Client: A tyrosine on the sheet of this target, the Mutator protein from Bacillota, lies right under my minibinder's second helix. What surrounds it?

The target is: MKLKQAYTVIYIKDKTTNKFLFLYRNKKKNDINHGKYIGIGGKIEPGESKDECIMREVYEETNLTLNTFYYMGEVRYIDIGSSTYEKMYVYYSDDYTGEIKECSEGTLKFMSEKEFYASPHWAEDKIFLDYALKNIPFKSVDYYYLNGFNFKTILLNR

The starting binder is: MAKKTVKGQTIYIDENNEIVIELEDGDIDKEEFLKAAHPVLKEFAKKKGIDTDKLIKEFAEAIEFSLENQ

Predicted complex (target, then binder):
Amino acid sequence: MKLKQAYTVIYIKDKTTNKFLFLYRNKKKNDINHGKYIGIGGKIEPGESKDECIMREVYEETNLTLNTFYYMGEVRYIDIGSSTYEKMYVYYSDDYTGEIKECSEGTLKFMSEKEFYASPHWAEDKIFLDYALKNIPFKSVDYYYLNGFNFKTILLNR
Amino acid sequence: MAKKTVKGQTIYIDENNEIVIELEDGDIDKEEFLKAAHPVLKEFAKKKGIDTDKLIKEFAEAIEFSLENQ
Repeated sequence: MKLKQAYTVIYIKDKTTNKFLFLYRNKKKNDINHGKYIGIGGKIEPGESKDECIMREVYEETNLTLNTFYYMGEVRYIDIGSSTYEKMYVYYSDDYTGEIKECSEGTLKFMSEKEFYASPHWAEDKIFLDYALKNIPFKSVDYYYLNGFNFKTILLNR
Repeated sequence: MAKKTVKGQTIYIDENNEIVIELEDGDIDKEEFLKAAHPVLKEFAKKKGIDTDKLIKEFAEAIEFSLENQ
């Protein structure tokens, strides 16, 4: 299996409300995430560590500065037909400074877990979010795809 | 086709004609699971109009990859 791209994502909790910061992707129609709420993050750049990527993406997308953050685990998106995969490193934080500002990629919103699951989202994300939103580490979650078909295949390794 | 379960690992085709696999624990017998999965993969390949032998081979490679990185 060949790694095509690595990403980061973080779920940022406001301690006073117990709500998490999500990004509603609504700026580009050709965005695979268009019309869905996702966590904060993006592609890891050449020469950048995953920790550096999270700090950069959070500041760029939200104007927040993380004081502490915790690594939760990795999600792998395995394309069976091409023998390639993409990887996403998952993080949690509840300790930041600053005030959110408008994001060029979408609309930021603090949401309870109930609000999020009642909103447009990737249904399969619940598998790892049951751990990540509780600040509970996991090793990996693997999703399998074949030529645009979703296998709904989940290998949760704790 | 009925759900196939081997030592807590499960594979079946759901009501939407998608394959569902439930693998939670780390001690998976790859050969035994793939043997049990074969009739489910064969049925899925027929339903989707894809090459059965190719699907089985590629699925086995993906499972091996997943288990090597646990």

Consultant: That is Y144, touched by binder F59, A62, I63 and S66. Nearby, binder F65 rests against target M1, R76, I78 and Y85. Numbers above 70 always mean target residues, and the rest are the binder's, except for target M1. Every structure and outcome here reflects a computed picture of the interface rather than a measurement.

Client: The first trial makes T52L, F59L and S66Q in helix 2. T52 has no steady contact, F59 touches Y144, and S66 hydrogen-bonds to D142 and Y144.

Consultant: It ranks better, and all three carry forward. The binder shifts: L59 meets T153, Q66 reaches R76 and L155, and I19 pairs its backbone with I154. Pairing binder strand 3 with the target's sheet may explain the gain.

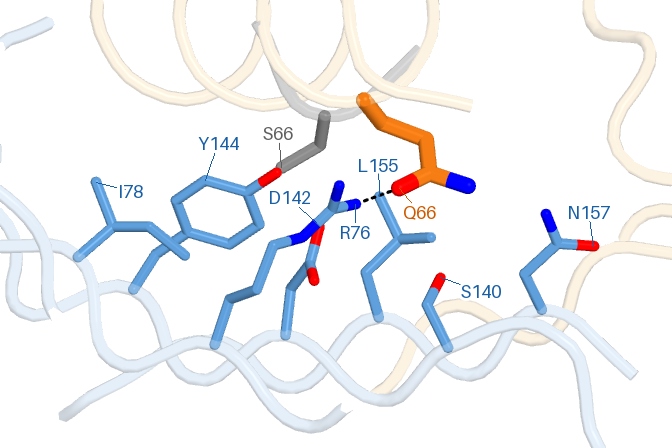
S66Q near R76, Y144 and L155, with the old side chain gray, the new one orange and target residues blue. The close-ups each come from a single predicted structure, whose polar contacts are dashed; the text counts only contacts that most of the models share.

Client: What about E24D, E58D and F65Y? Loop residue E24 is free, E58 touches L146, N147 and F149, and F65 covers the patch around I78.

Consultant: Computed binding goes down sharply, so they are dropped. The binder cannot be placed reliably, which leaves the cause open. A shorter side chain at 58 or a buried hydroxyl at 65 could contribute.

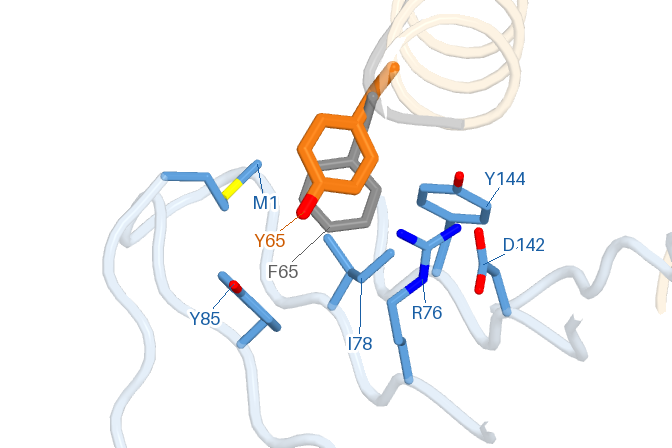
F65Y beside target M1, R76, I78 and Y85.

Client: And L23M, K48T, I50F and E58N? L23 pairs with L156 and touches L155, K48 is free, I50 touches F149 and F151, and E58 lies against L146.

Consultant: This scores far below the best design so far, again without a trustworthy placement, so no contacts explain it.

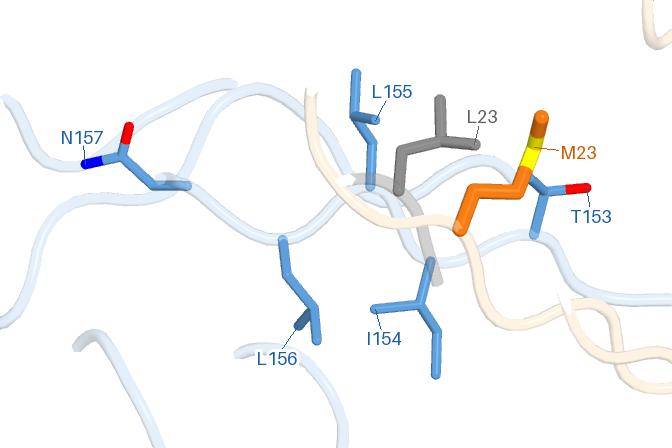
L23M along target residues T153 to N157.

Client: Next come A2E, E58I and F65W. A2 makes no contact, E58 bonds to the N147 backbone, and F65 sits on the I78 patch.

Consultant: The modelled interface improves greatly, and these mutations stay. In a shifted pose, I58 lies on F151, W65 covers much the same patch, and D14 forms a salt bridge with K152. A broader ring and a more hydrophobic helix face probably bury the target better, though their effects cannot be separated.

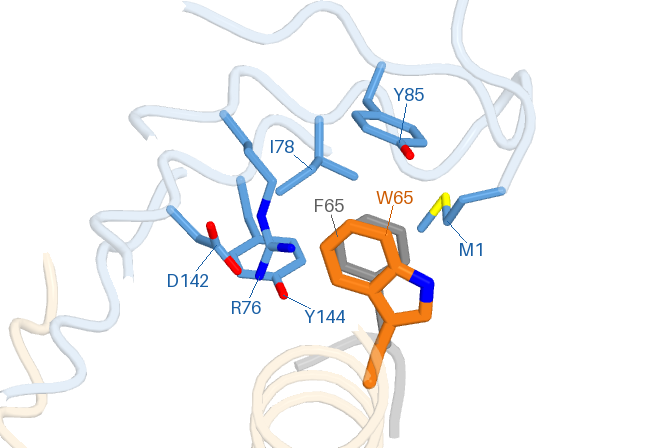
F65W among target M1, R76, I78 and Y85.

Client: How do Q66W, N69Q and Q70E fare? Q66 now hydrogen-bonds to S140 and T153. In the tail, N69 has a backbone hydrogen bond to R76, and Q70 bonds to S140.

Consultant: They rank far worse. W66 keeps only its L155 contact, and E70 lets go. Losing the polar network around S140 is the likely cost.

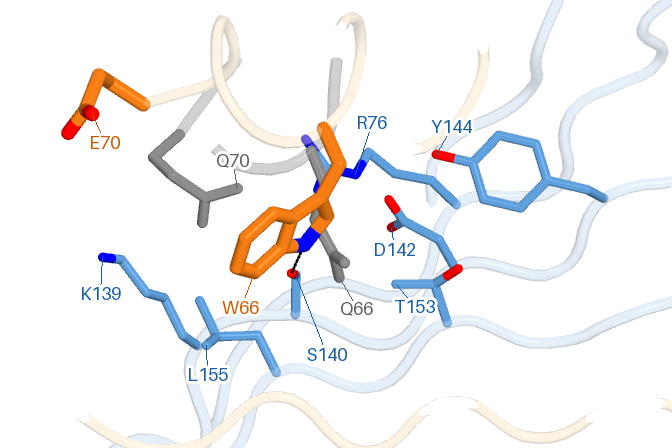
Q66W and Q70E near S140, T153 and L155.

Client: Then M1G, Q9H, E64Q and Q70S? Of these binder residues, only Q70 contacts the target, at S140 and L155.

Consultant: Computed binding goes up, and all four are kept. S70 hydrogen-bonds to both R76 and S140, while E24 gains a salt bridge with R158. A small hydroxyl side chain seems to suit this spot, although the remote mutations may also matter.

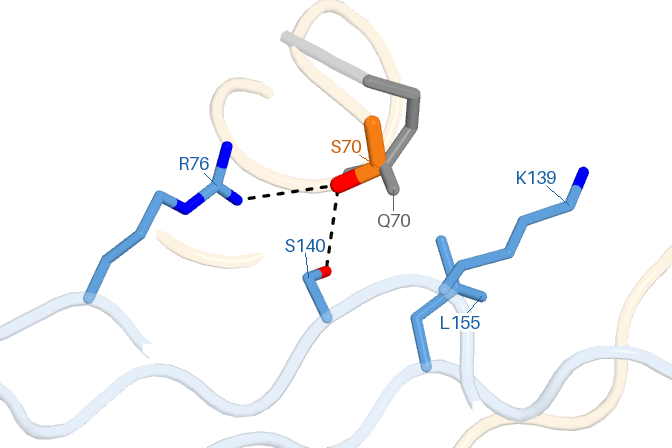
Q70S beside R76 and S140.

Client: Consider I21V, I28L and W65F. I21 pairs with K152 and I154 and touches T153, loop residue I28 grazes L155, and W65 covers its patch.

Consultant: The design ranks far worse. V21 and F65 keep the same partners and L28 drifts off, so the contacts explain little. The smaller side chains at 21 and 65 may fill their spaces less well.

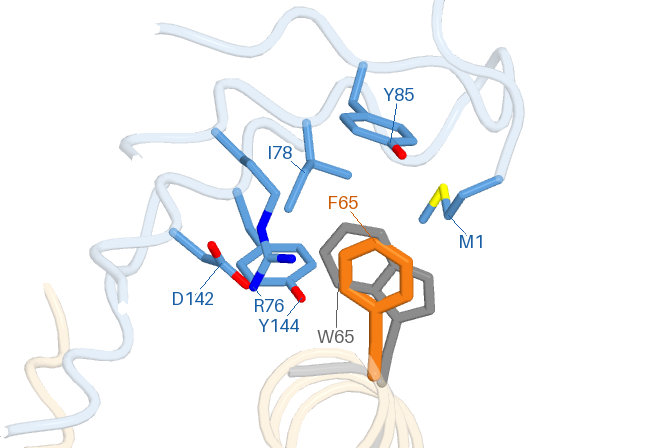
W65F against target M1, R76, I78 and Y85.

Client: What of the loop mutations I50T, N69Q and S70M? I50 touches F149, N69 bonds to R76, and S70 to R76 and S140.

Consultant: The modelled interface deteriorates badly. T50 and Q69 only brush their partners, M70 has none, and F44 and L55 leave F149. Both lost hydrophobic cover and lost tail bonds probably count.

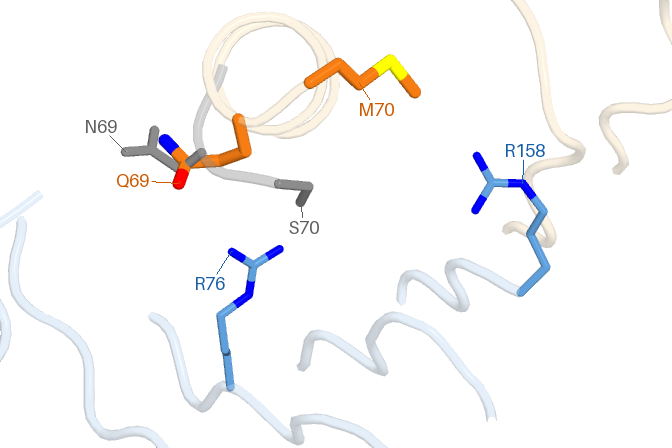
S70M and N69Q near R76 and R158, with the old binder laid onto the new pose.

Client: And E18K, I19S, L23T and L55I? E18 forms a salt bridge with K152, I19 and L23 pair with the target strand, and L55 touches F149.

Consultant: They score far below the best design so far, and no dependable pose emerges. Making the pairing strand more polar while reversing a charge beside K152 plausibly undermines it.

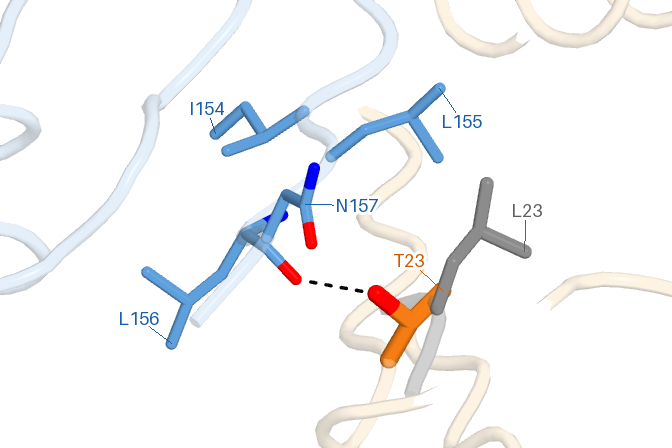
L23T beside I154, L155 and L156.

Client: Suppose E18K comes with I21F and E22D instead. E18 meets N150 and K152, I21 rests on T153, and E22 on I154.

Consultant: Predicted binding goes down steeply. K18 and D22 find salt bridges with E124 and R158, and F21 stays paired, but position 22 leaves I154 and Q66 loses its bond to the S140 backbone. New charge pairs apparently do not compensate.

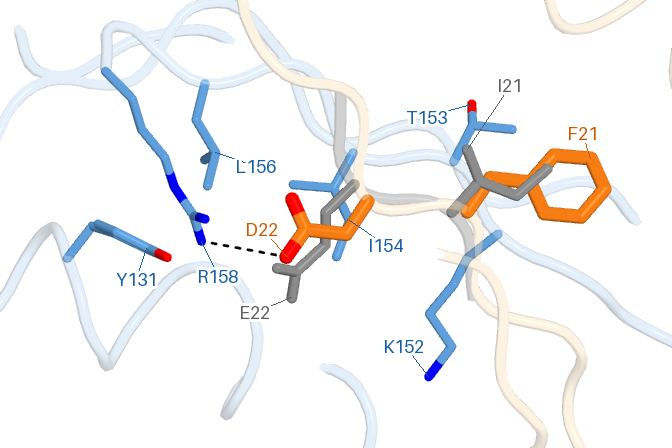
I21F and E22D near T153, I154 and R158.

Client: How about E22V, D25Q and L67W? E22 touches I154, loop residue D25 meets K139 and R158, and L67, on helix 2, touches L155.

Consultant: The ranking is about level, so they are not adopted. V22 adds L156, Q25 moves to N157 and W67 reaches R158, but the salt bridges to K139 and R158 disappear. Gains and losses may cancel.

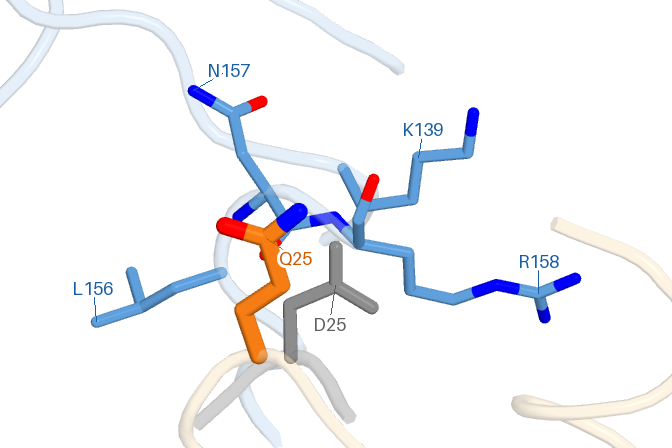
D25Q near K139, N157 and R158.

Client: Next are E18R, E22P and W65F, at residues touching K152, I154 and the I78 patch, respectively.

Consultant: That ranks far worse. The pose shifts, strand 3 takes different backbone partners, and D14 loses K152. Proline lacks a backbone NH and fits strands poorly, so it is a suspect, alongside the charge reversal and smaller ring.

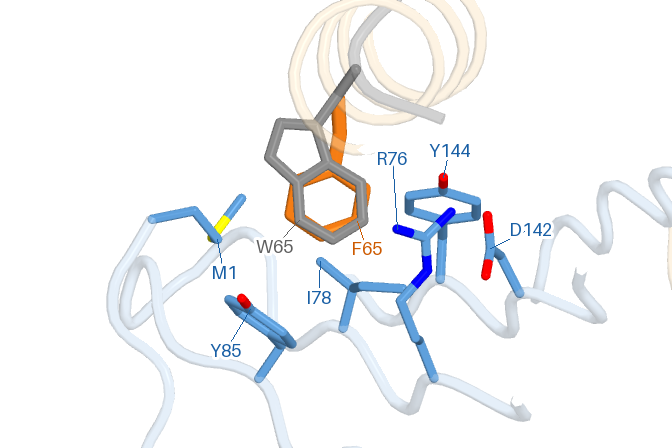
W65F near R76, I78, Y85 and Y144.

Client: What happens with E22V, A62V and N69Q? E22 touches I154, A62 sits against Y144 and F151, and N69 bonds to R76.

Consultant: Computed binding goes far down. The binder moves, V62 loses F151, and the salt bridges to K152 break. Valine may be too bulky where the helix approaches the sheet.

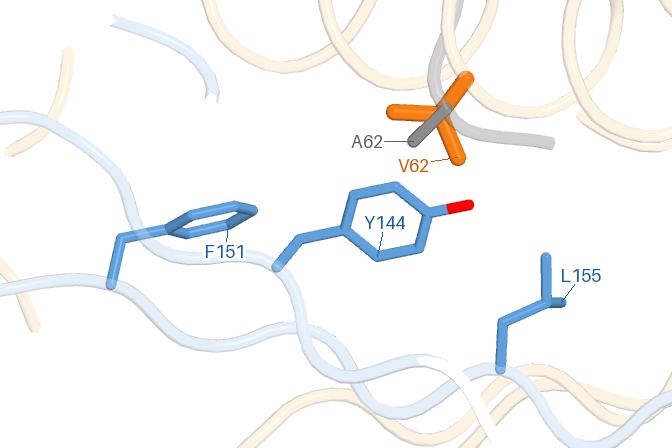
A62V beside Y144 and F151.

Client: And I19F, E24L, Q66T and N69Y? I19 pairs with K152, E24 bridges to R158, Q66 bonds to S140 and T153, and N69 to R76.

Consultant: This scores below the best design so far. F19 gains F149, and T66 bonds to D142, Y144 and T153, but misses S140. Threonine's shorter reach and the lost R158 salt bridge may outweigh the additions.

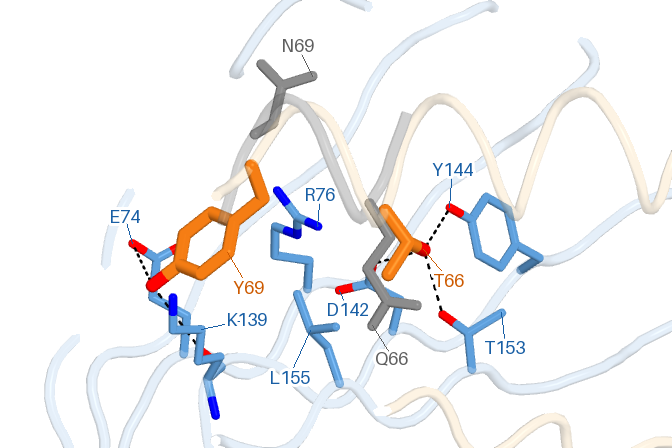
Q66T and N69Y near R76, D142, Y144 and T153.

Client: Take E24L with L59P and N69D. The old residues contact R158, F151 and R76, in that order.

Consultant: The modelled interface deteriorates greatly. D69 forms a salt bridge with R76, but P59 leaves F151 and the strand pairing slips. Proline probably distorts helix 2.

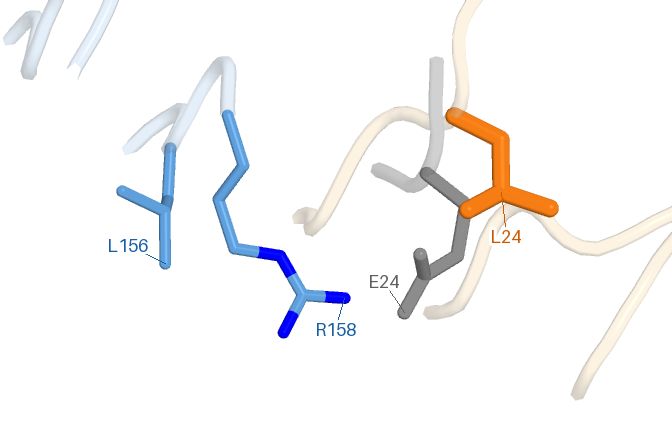
E24L beside L156 and R158.

Client: What about L23F, L59M and N69W? L23 pairs with I154 and L156, L59 touches F151, and N69 bonds to R76.

Consultant: They rank far worse. F23 pairs with L156 and R158 instead, M59 moves to T153, and W69 lies on R76 and Y85. Packing on F149 and F151 thins, which may be the greater loss.

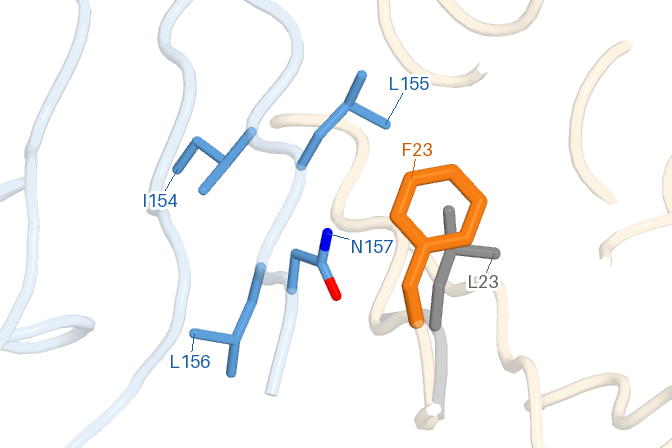
L23F along target residues I154 to N157.

Client: And N17G, D25N and F44V? N17, in strand 3, is free, D25 forms a salt bridge with K139, and F44, on helix 1, touches F149.

Consultant: This scores above the best design so far and replaces it. N25 and the E24 backbone hydrogen-bond to the R158 backbone, and K48 covers F149 as V44 recedes. Extending the pairing to the target's end is a plausible reason.

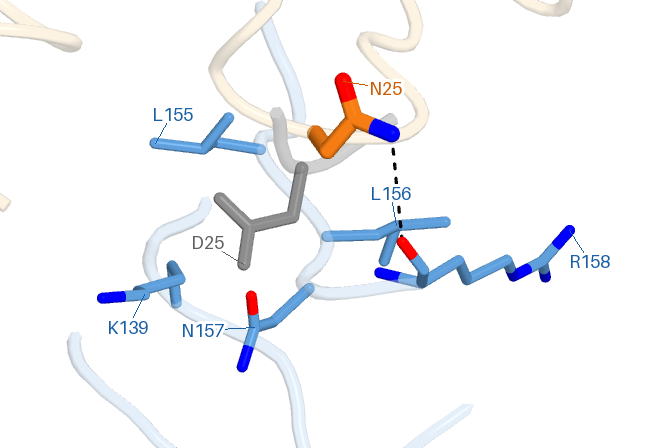
D25N near K139, N157 and R158.

Client: Which design is best overall?

Consultant: That one, which ranks far better than the start: GEKKTVKGHTIYIDENGEIVIELENGDIDKEEFLKAAHPVLKEVAKKKGIDLDKLIKILAEAIQWQLENS

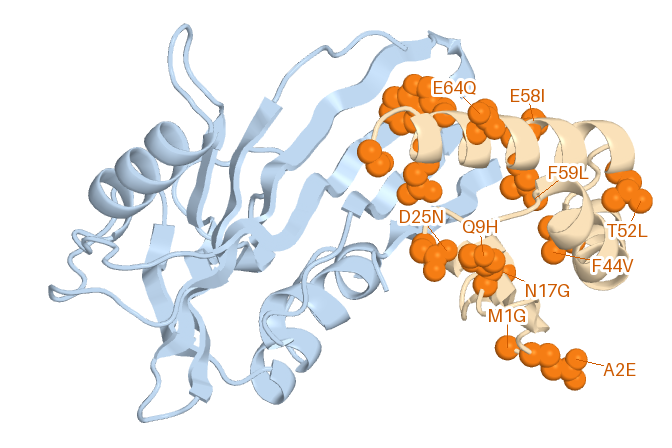
The whole complex, with the target pale blue, the binder pale orange and side chains that differ from the start as orange spheres.

Client: So what does this target want from a binder?

Consultant: Mutations always come in groups here, so preferences at single positions are inferences. The predictions favor a strand paired with the target backbone from K152 to R158, with hydrophobic I21 and L23 over T153 and L155, and acidic D14 and E18 beside K152.

They also favor aliphatic I50, L55, I58 and L59 over F149 and F151, a small A62 against Y144, and tryptophan at 65 on the I78 patch. The polar area around R76, S140 and T153 suits glutamine at 66, asparagine at 69 and serine at 70.

They disfavor designs with proline in the contacting strand or helix, a positive charge at 18, extra bulk at 62, or replacements for L23, W65, Q66 or N69, even when those designs gain contacts elsewhere.